# Substitutions in a minibinder against SoxY

The target was the bacterial thiosulfate oxidation carrier protein SoxY.

Target sequence: MELTRRETLIIGAAALAVAAVPLRARAATVDDLIAEFTGGADVAEGGVELDAPEIAENGNTVPIEVGAEGASAIMVLAAGNPTPPVATFNFGPLSGASRAKTRIRLAGTQDVIAVAKLADGSFARTSKNVKVTIGGCGG

Starting binder sequence: SREEIFDSMEEVEKKYPEYYDNQEIYDIEDDDYEVEGPFIEDGKEKTFILIRKKNRVLLKILD

Folding the sequences together gives this model.
């Protein structure tokens, strides 16, 4: 194994510059986070897939899937959590799927929002309301 | 802050099982991606950045 792989990994991180400003430092709203991610550009409804259950019995581990064909990035937000940012996925330029499955924490019934930067550089969003029986905020 | 290099996502999961239970990063079909998100360690919020290229994974944990 050669140790030069870190330069290659740095090249793959170039997409991070788009959302480098840490709006999370103070109670940033979902709208602020979306504007930071998009650079203030218009965001279309639809064009990103968000698969989430209508009812989550355990908010500590809610399965979701997000995807957008050809997207370079997808940001996931939990609108009703104390800390709305969940994760931002950045896909390499040769990524074919631009899809991710993950498990997230939801403090209670709320909207989960996915925002994607599409292949043409435009932005798309979708949201789903998830009803949560047992809240998953580590408390 | 710290950086760690792994030869697979399986090795990452073995070392940090509690930190990745909520994110099924293995369910990303491609092997060229990066994930950034909040990370709680010892009661402090940190930022993790996971960069995958083929079988090589770089994990950065930022204070």
């Amino acid at each position: 194994m050669e140790l030069t792989r870190r330069e290659t990994l740095i090249i793959g991180a170039a997409a991070l510059a788009v959302a480098a400003v840490p709006l999370r430092a103070r109670a940033a709203t979902v709208d602020d986070l979306i504007a930071e991610f998009t650079g203030g550009a218009d965001v279309a409804e639809g064009g990103v897939e968000l698969d989430a259950p209508e009812i989550a019995e355990n908010g500590n581990t809610v399965p979701i899937e997000v995807g957008a064909e050809g997207a370079s990035a997808i940001m996931v937000l939990a609108a009703g959590n104390p800390t709305p940012p969940v994760a931002t996925f950045n896909f390499g330029p040769l990524s074919g799927a631009s899809r991710a499955k993950t498990r997230i924490r939801l403090a209670g019934t709320q909207d989960v929002i996915a925002v994607a930067k599409l292949a043409d550089g435009s932005f798309a969003r979708t949201s789903k309301n998830v009803k949560v029986t047992i809240g998953g905020c580590g408390g | 802050s710290r950086e760690e290099i792994f030869d697979s996502m399986e090795e990452v999961e073995k070392k940090y099982p509690e930190y990745y239970d909520n994110q099924e990063i293995y369910d990303i079909e491609d092997d060229d991606y990066e994930v950034e998100g909040p990370f709680i360690e010892d009661g402090k919020e940190k930022t993790f950045i996971l960069i995958r290229k083929k079988n090589r994974v770089l994990l950065k944990i930022l204070d």

All structures and binding effects here came from prediction and should be read as plausible estimates, since none was measured.

## The binder's loop and second strand

The first mutant was Gln23Val, in a binder loop where the glutamine only grazed target Val86, Thr102 and Arg103. It performed about like the starting design in silico and was not kept. The valine lay against target Phe89, but in a different binding pose, and that hydrophobic contact brought no net gain.

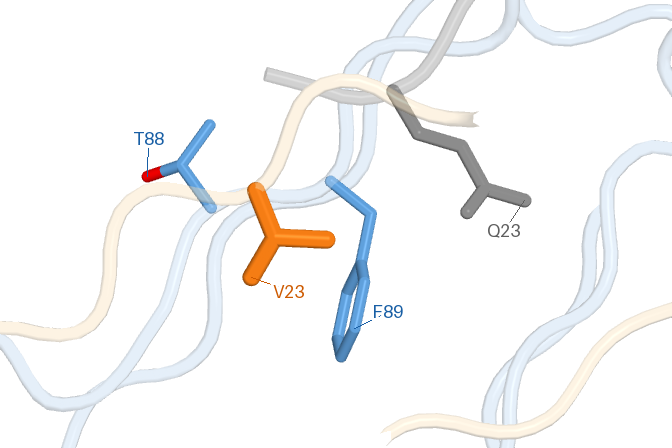
Gln23Val near target Thr88 and Phe89, with the old binder laid onto the new pose, the old side chain gray, the new one orange and target residues blue. Only one of the repeated predictions is pictured each time, with dashes for its possible hydrogen bonds; a bond that most other predictions lack is treated as absent in the text.

Asp30Lys/Ile49Phe came next. Binder Asp30, in the loop, hydrogen-bonded to target Ser95 and the backbone of Gly96 and Ala97, while Ile49, in the third strand, had no consistent target contact. The mutant was a far poorer predicted binder than the starting design and could not be placed reliably. A long, positive lysine probably cannot replace a short hydrogen-bond acceptor here, though the phenylalanine may also have disturbed the fold.

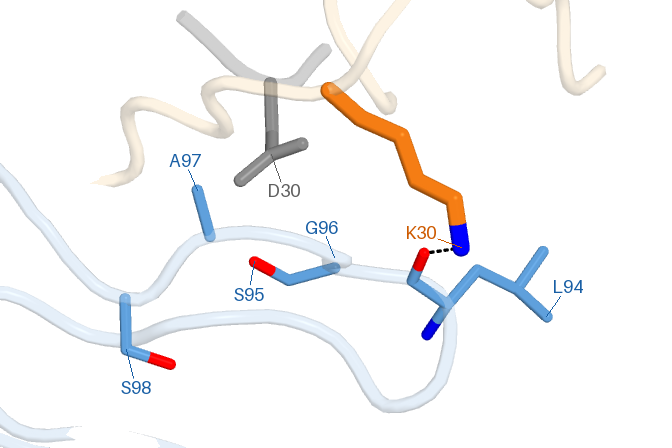
Asp30Lys beside target Leu94 through Ser98.

In Ile25Glu/Val35Thr, the loop isoleucine had brushed target Lys101, and the valine, in the second strand, had rested against target Phe89. The pair was expected to hurt, so the starting design remained the running best. No dependable pose emerged. Threonine has valine's shape but would bring a hydroxyl to an aromatic contact, a plausible cost that could not be separated from the glutamate's.

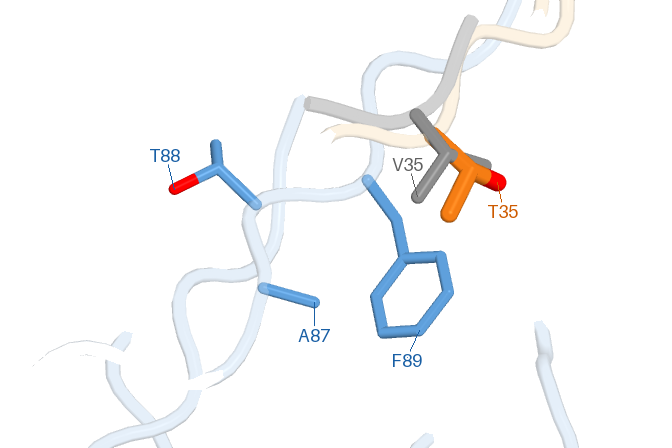
Val35Thr laid onto the earlier pose, near target Ala87, Thr88 and Phe89.

Tyr26Pro replaced a loop residue with no lasting target contact. It outperformed the starting design in silico and became the running best. The pose shifted, the proline settled against target Phe89, and binder Asn22 gained hydrogen bonds to target Asn81 and the backbone of Thr83 and Pro85. Proline probably both stiffened the loop and offered the aromatic ring a compact nonpolar partner.

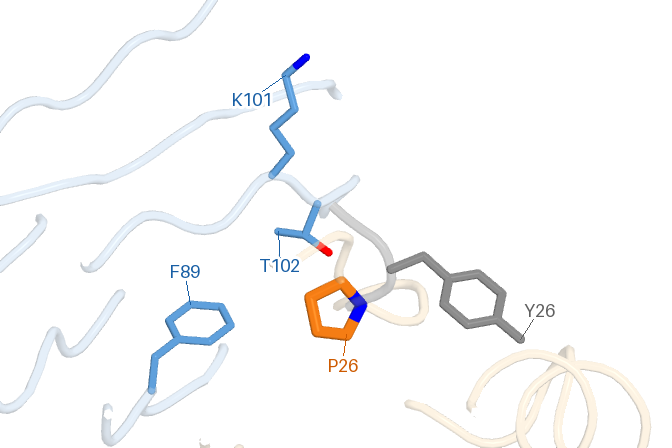
Tyr26Pro near target Phe89, Lys101 and Thr102, with the old binder laid onto the new pose.

## Contacts along the target's strand and around Ser95

Val35Trp/Pro38Thr altered the second strand, where the valine met target Phe89 and the proline met target Thr83 and Pro85. It was predicted to bind much more weakly than the running best. Trp35 still reached Phe89, but Thr38 only skimmed Thr83. In the shifted pose, binder Ile28 gained contact with target Phe91 and binder Asn22 lost its hydrogen bonds. Tryptophan's bulk, the loss of proline's packing, or both could have been responsible.

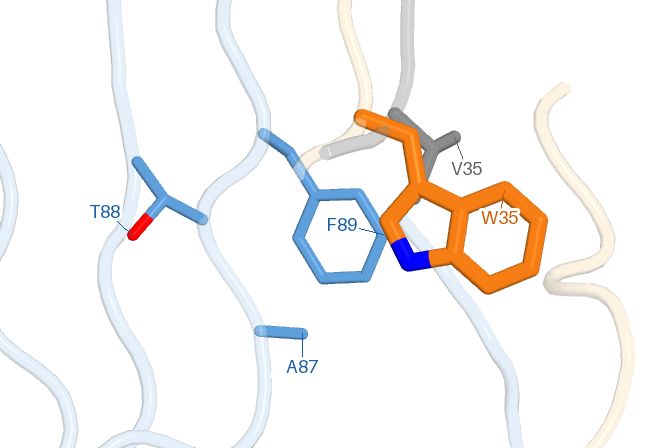
Val35Trp beside target Ala87, Thr88 and Phe89.

On the same strand, Glu34Gln/Ile40Val changed a glutamate whose backbone paired with target Asn90 and an isoleucine with no regular target contact. Predicted binding was essentially unchanged, and the running best stayed. Gln34 kept the pairing and Val40 remained out of contact. A backbone hydrogen bond needs no side-chain charge, which likely explained the tolerance.

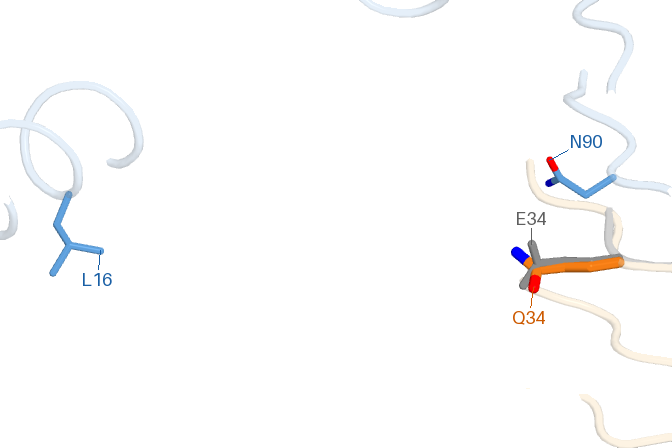
Glu34Gln with target Leu16 and Asn90.

Asp30Ser/Glu45Asp involved the aspartate hydrogen-bonded to target Ser95 and a third-strand glutamate at the edge of target Thr83. This mutant was computed to be neutral and was set aside. Ser30 preserved both the bond and the close fit to Ser95, while Asp45 lightly touched target Arg24. A small polar side chain seemed sufficient at position 30, even without a charge.

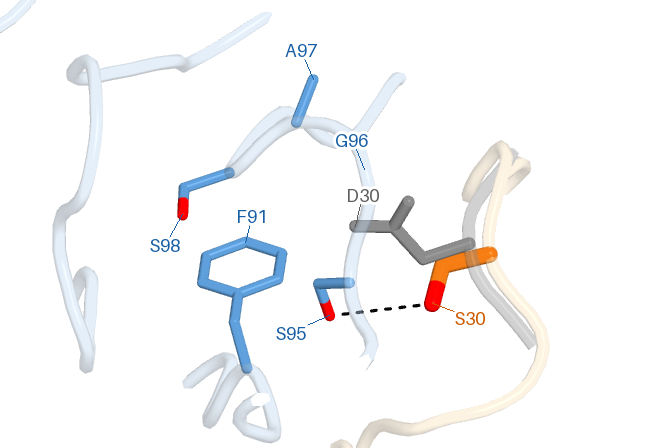
Asp30Ser near target Phe91 and Ser95 through Ser98.

Gln23Glu/Asp30Tyr again replaced the partner of target Ser95, along with a glutamine that, in the running best, hydrogen-bonded to target Thr102 and leaned on Ile104. The mutant underperformed badly in silico, and its placement was uncertain. Tyrosine, like lysine, may be too large for a site that accepted aspartate and serine, although the new charge at position 23 could have contributed.

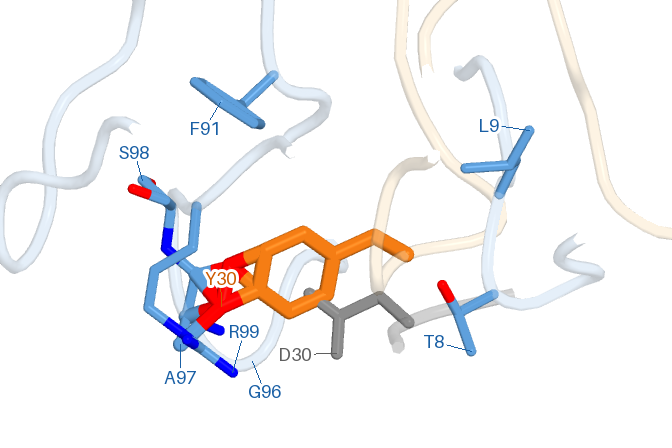
Asp30Tyr with target Phe91 and Gly96 through Arg99, as well as Thr8 and Leu9.

In Asp32Ala/Leu62His, the second-strand aspartate had nestled against target Gly92 and paired with its backbone, whereas the fourth-strand leucine had no persistent target contact. The combination was computed to be strongly unfavorable and gave no trustworthy pose. Alanine can make the same backbone bond, so the contacts left this largely unexplained. The aspartate may have shaped the local backbone, or histidine may have disrupted the binder's own packing.

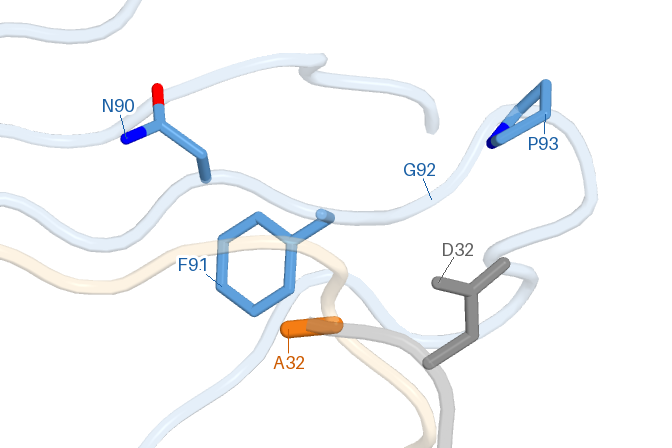
Asp32Ala laid onto the earlier pose, beside target Asn90 through Pro93.

## The loop near Arg105 and the strand pairing

Asp21Phe/Glu36Asp changed a loop residue whose backbone hydrogen-bonded to target Arg105 and a strand residue paired with target Thr88. The result was a poorer predicted binder than the running best. The pose moved: Phe21 grazed target Asn90, Asp36 paired instead with target Lys101, and binder Asn22 lost its hydrogen bonds. Aspartate favors strands less than glutamate does, which may have weakened the original pairing, but neither substitution was isolated.

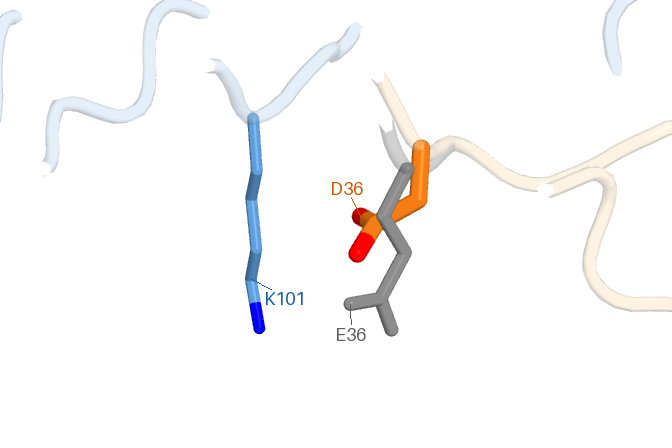
Glu36Asp by target Lys101, with the old binder laid onto the new pose.

Asp21Glu lengthened the residue bonded to target Arg105 while keeping its charge. It made little difference in silico and was not adopted. Glu21 held no stable contact, and the pose shifted so that binder Asn22 lost its hydrogen bonds while binder Asp30 gained one to the backbone of target Ser98. The bonds at positions 21 and 22 thus appeared replaceable.

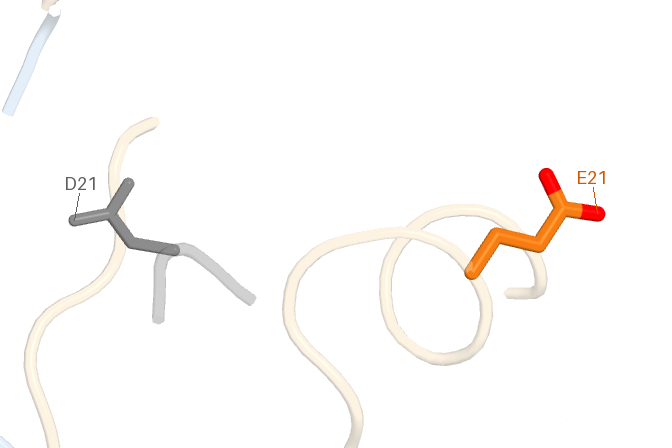
Asp21Glu with the old binder laid onto the new pose and no target residue near enough to draw.

Gly37Pro replaced a second-strand glycine that lightly met target Val86 and Ala87. This substitution alone was expected to hurt severely, and no credible pose was found. Proline lacks an amide hydrogen and restricts the backbone, so it probably distorted the strand right beside the pairing of binder Glu36 with target Thr88.

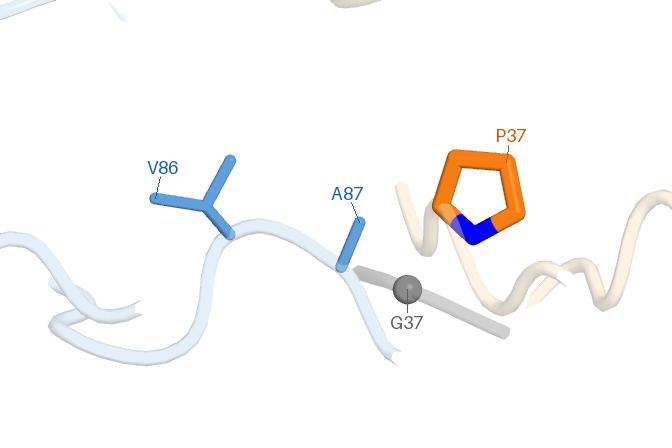
Gly37Pro laid onto the earlier pose, next to target Val86 and Ala87.

Asp21Thr/Gln23Pro replaced the loop residues that had met target Arg105 (Asp21) and target Thr102 and Ile104 (Gln23). It was predicted to bind more weakly than the running best. The binder took a different pose, with Thr21 paired to the backbone of target Asn90 and Pro23 just reaching Thr88. Proline may have forced an unsuitable bend here, though the threonine's share was unknown.

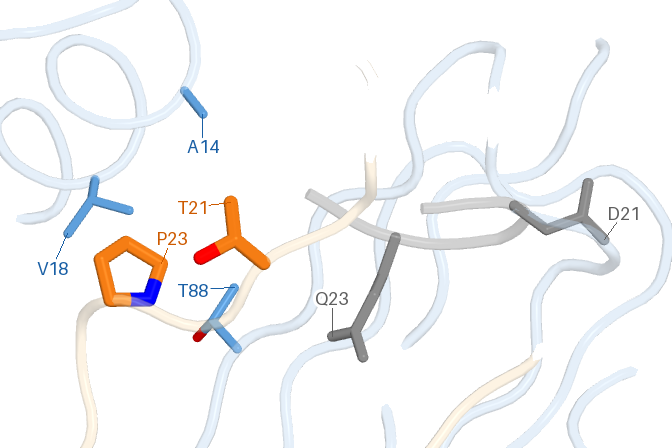
Asp21Thr/Gln23Pro near target Ala14, Val18 and Thr88, with the old binder laid onto the new pose.

## The loop against Phe89 and the Lys101–Arg105 stretch

Ile28Thr/Glu34Gln changed a loop isoleucine lying against target Phe89 and Ala100, together with the glutamate paired with target Asn90. The mutant was a much poorer predicted binder and had no reliable placement. Because Glu34Gln had been tolerated alongside Ile40Val, Ile28Thr was the likelier cause. A smaller, more polar side chain would cover this hydrophobic patch less well.

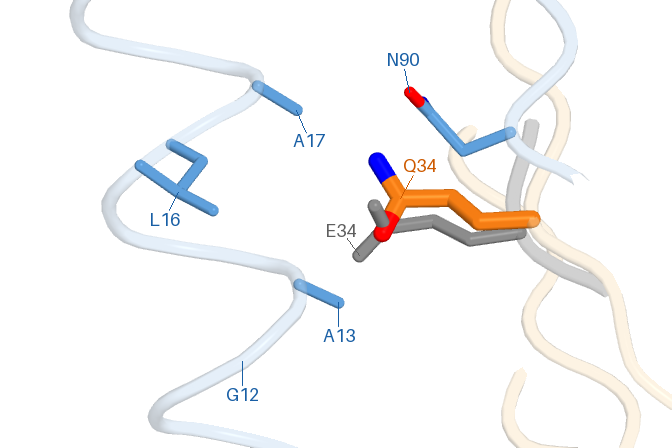
Glu34Gln with target Asn90 and nearby Gly12, Ala13, Leu16 and Ala17.

Asp21Asn/Gln23Glu revisited the aspartate bonded to target Arg105 and the glutamine at target Thr102 and Ile104. It came out level with the running best in silico and was not carried forward. In a shifted pose, Glu23 made backbone bonds to target Thr102 and Arg103 and a salt bridge to Arg103. Binder Glu24 formed a salt bridge with Arg105, but Asn21 had no steady partner and Asn22 lost its hydrogen bonds. The added charge pairs brought no net benefit. Tolerance of Glu23 here also pointed toward tyrosine as the problem in Gln23Glu/Asp30Tyr.

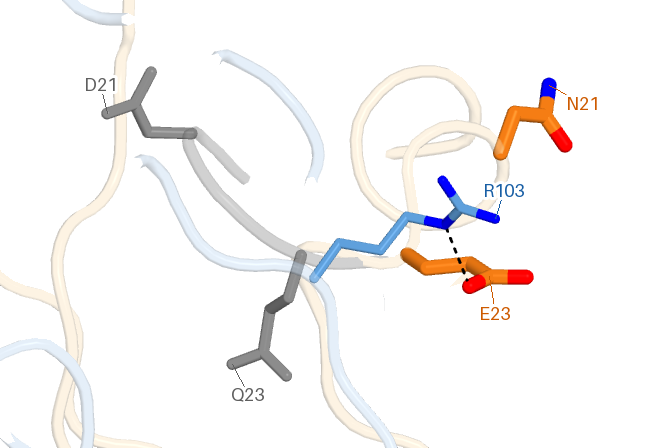
Asp21Asn/Gln23Glu beside target Arg103, with the old binder laid onto the new pose.

Tyr20Phe/Asp21Asn removed a hydroxyl from a loop tyrosine that brushed target Arg105, and the charge from the neighboring aspartate bonded to that arginine. The mutant was predicted to bind much more tightly and became the running best. Phe20 had no consistent target contact, and Asn21 only grazed Arg105. However, the pose shifted: binder Gln23 bonded to the backbone of target Val86 and lay against Ala87, binder Ile28 reached target Phe91, and Asn22 gave up its earlier bonds. The gain was probably indirect, through the seating of the loop, and could not be assigned to either substitution.

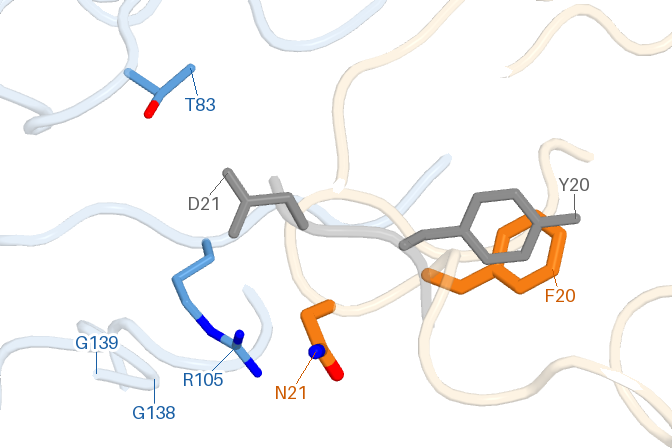
Tyr20Phe/Asp21Asn near target Thr83, Arg105, Gly138 and Gly139.

Glu24Tyr/Tyr33Leu followed. The loop glutamate hydrogen-bonded to target Thr61, made backbone bonds with Thr102 and Arg103, and rested on Arg103; the second-strand tyrosine skimmed target Asn90, Phe91 and Gly92. Against the new running best, the pair was computed to be highly unfavorable, with no convincing pose. A bulky ring at position 24 may have crowded the backbone pairing, or Tyr33 may have been supporting the fold.

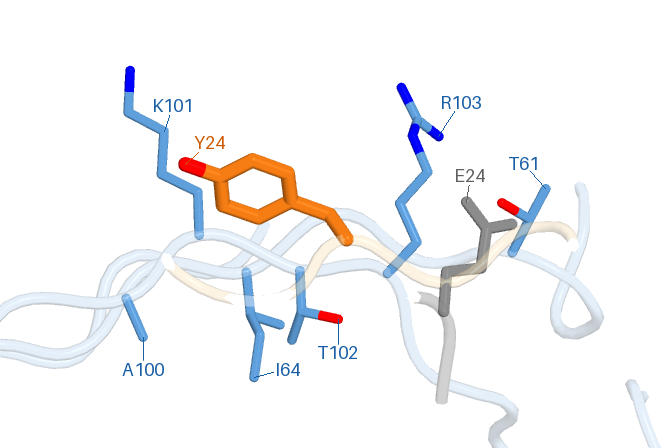
Glu24Tyr laid onto the earlier pose, among target Thr61, Ile64 and Ala100 through Arg103.

Gln23Ala/Glu24Ala trimmed both the glutamine at target Val86 and Ala87 and the glutamate at target Thr61, Thr102 and Arg103. It outperformed the running best in silico and took its place. Ala23 sat against Val86, while Ala24 kept the backbone bonds and the contact with Arg103. The bond to Thr61 disappeared, as did the packing of binder Glu34 against target Asn90. Short side chains may have let the loop fit closely without immobilizing or burying flexible polar groups.

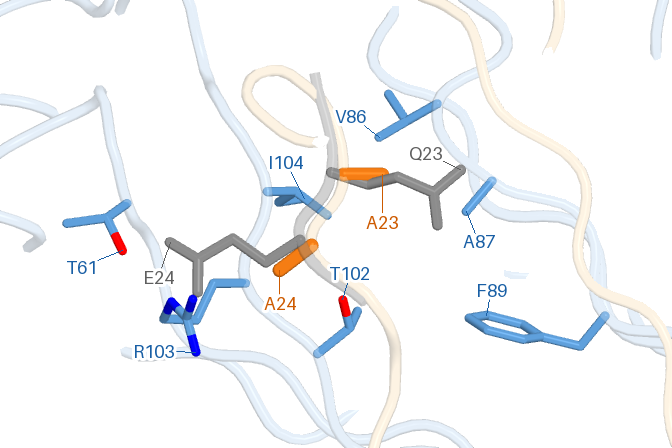
Gln23Ala/Glu24Ala among target Thr61, Val86, Ala87, Phe89 and Thr102 through Ile104.

Pro26Val/Glu36Thr replaced the proline against target Phe89 and the glutamate paired with target Thr88. It underperformed the running best by a wide margin in silico. Thr36 kept its pairing, whereas Val26 lay against target Thr102 instead of Phe89. Losing proline's rigidity and aromatic contact was the more likely cause, though a cost from threonine was not excluded.

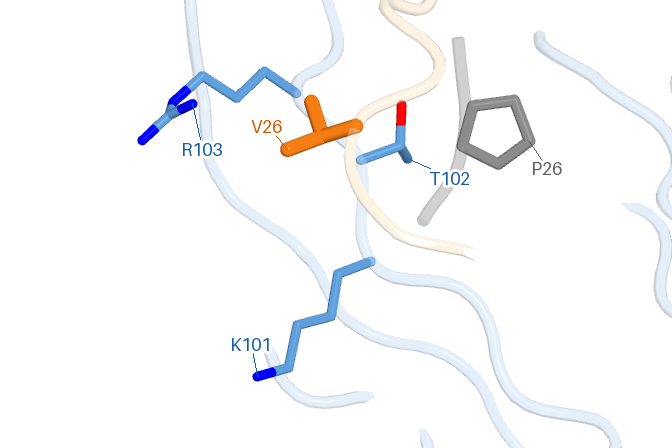
Pro26Val near target Lys101, Thr102 and Arg103, with the old binder laid onto the new pose.

## What the predictions favored against SoxY

The best design overall carried Tyr20Phe/Asp21Asn/Gln23Ala/Glu24Ala/Tyr26Pro. It was a far better predicted binder than the start, with a confidently modelled interface.

Final binder sequence: SREEIFDSMEEVEKKYPEYFNNAAIPDIEDDDYEVEGPFIEDGKEKTFILIRKKNRVLLKILD

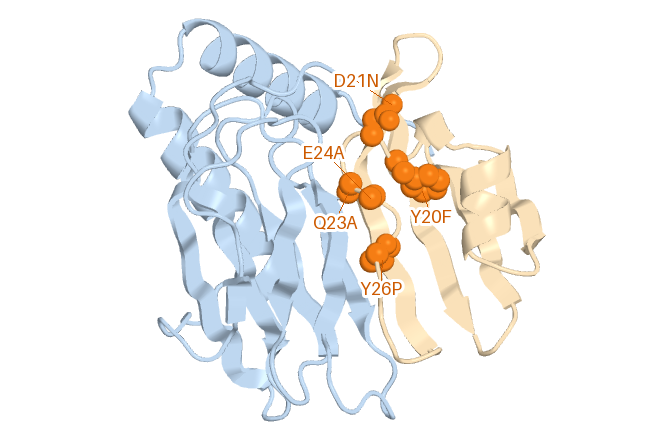
The final complex, with the target pale blue, the binder pale orange and side chains that differ from the start as orange spheres.

The predictions favored backbone pairing along two stretches of the target. Binder strand residues Asp32, Glu34 and Glu36 paired with target Gly92, Asn90 and Thr88, while binder loop residues Asn22, Ala24 and Asp27 paired with target Arg105, Arg103 and Lys101.

Target Phe89 was the hydrophobic center, covered by binder Pro26, Ile28 and Val35. Ile28 also reached target Phe91 and Ala100, and binder Pro38 met target Thr83 and Val86. The models preferred compact nonpolar side chains at these binder positions, alanines at 23 and 24, and a small polar residue at 30 to bond with target Ser95. Phe20 and Asn21 were favored as a pair despite little direct contact, whereas extra salt bridges to the target's arginines gave no net gain.

The clearest thing to avoid in the binder was proline at strand position 37. On the weaker evidence of paired substitutions, the predictions also argued against large side chains at 24, 30 and 35, threonine at 28 or 35, and giving up the proline at 26.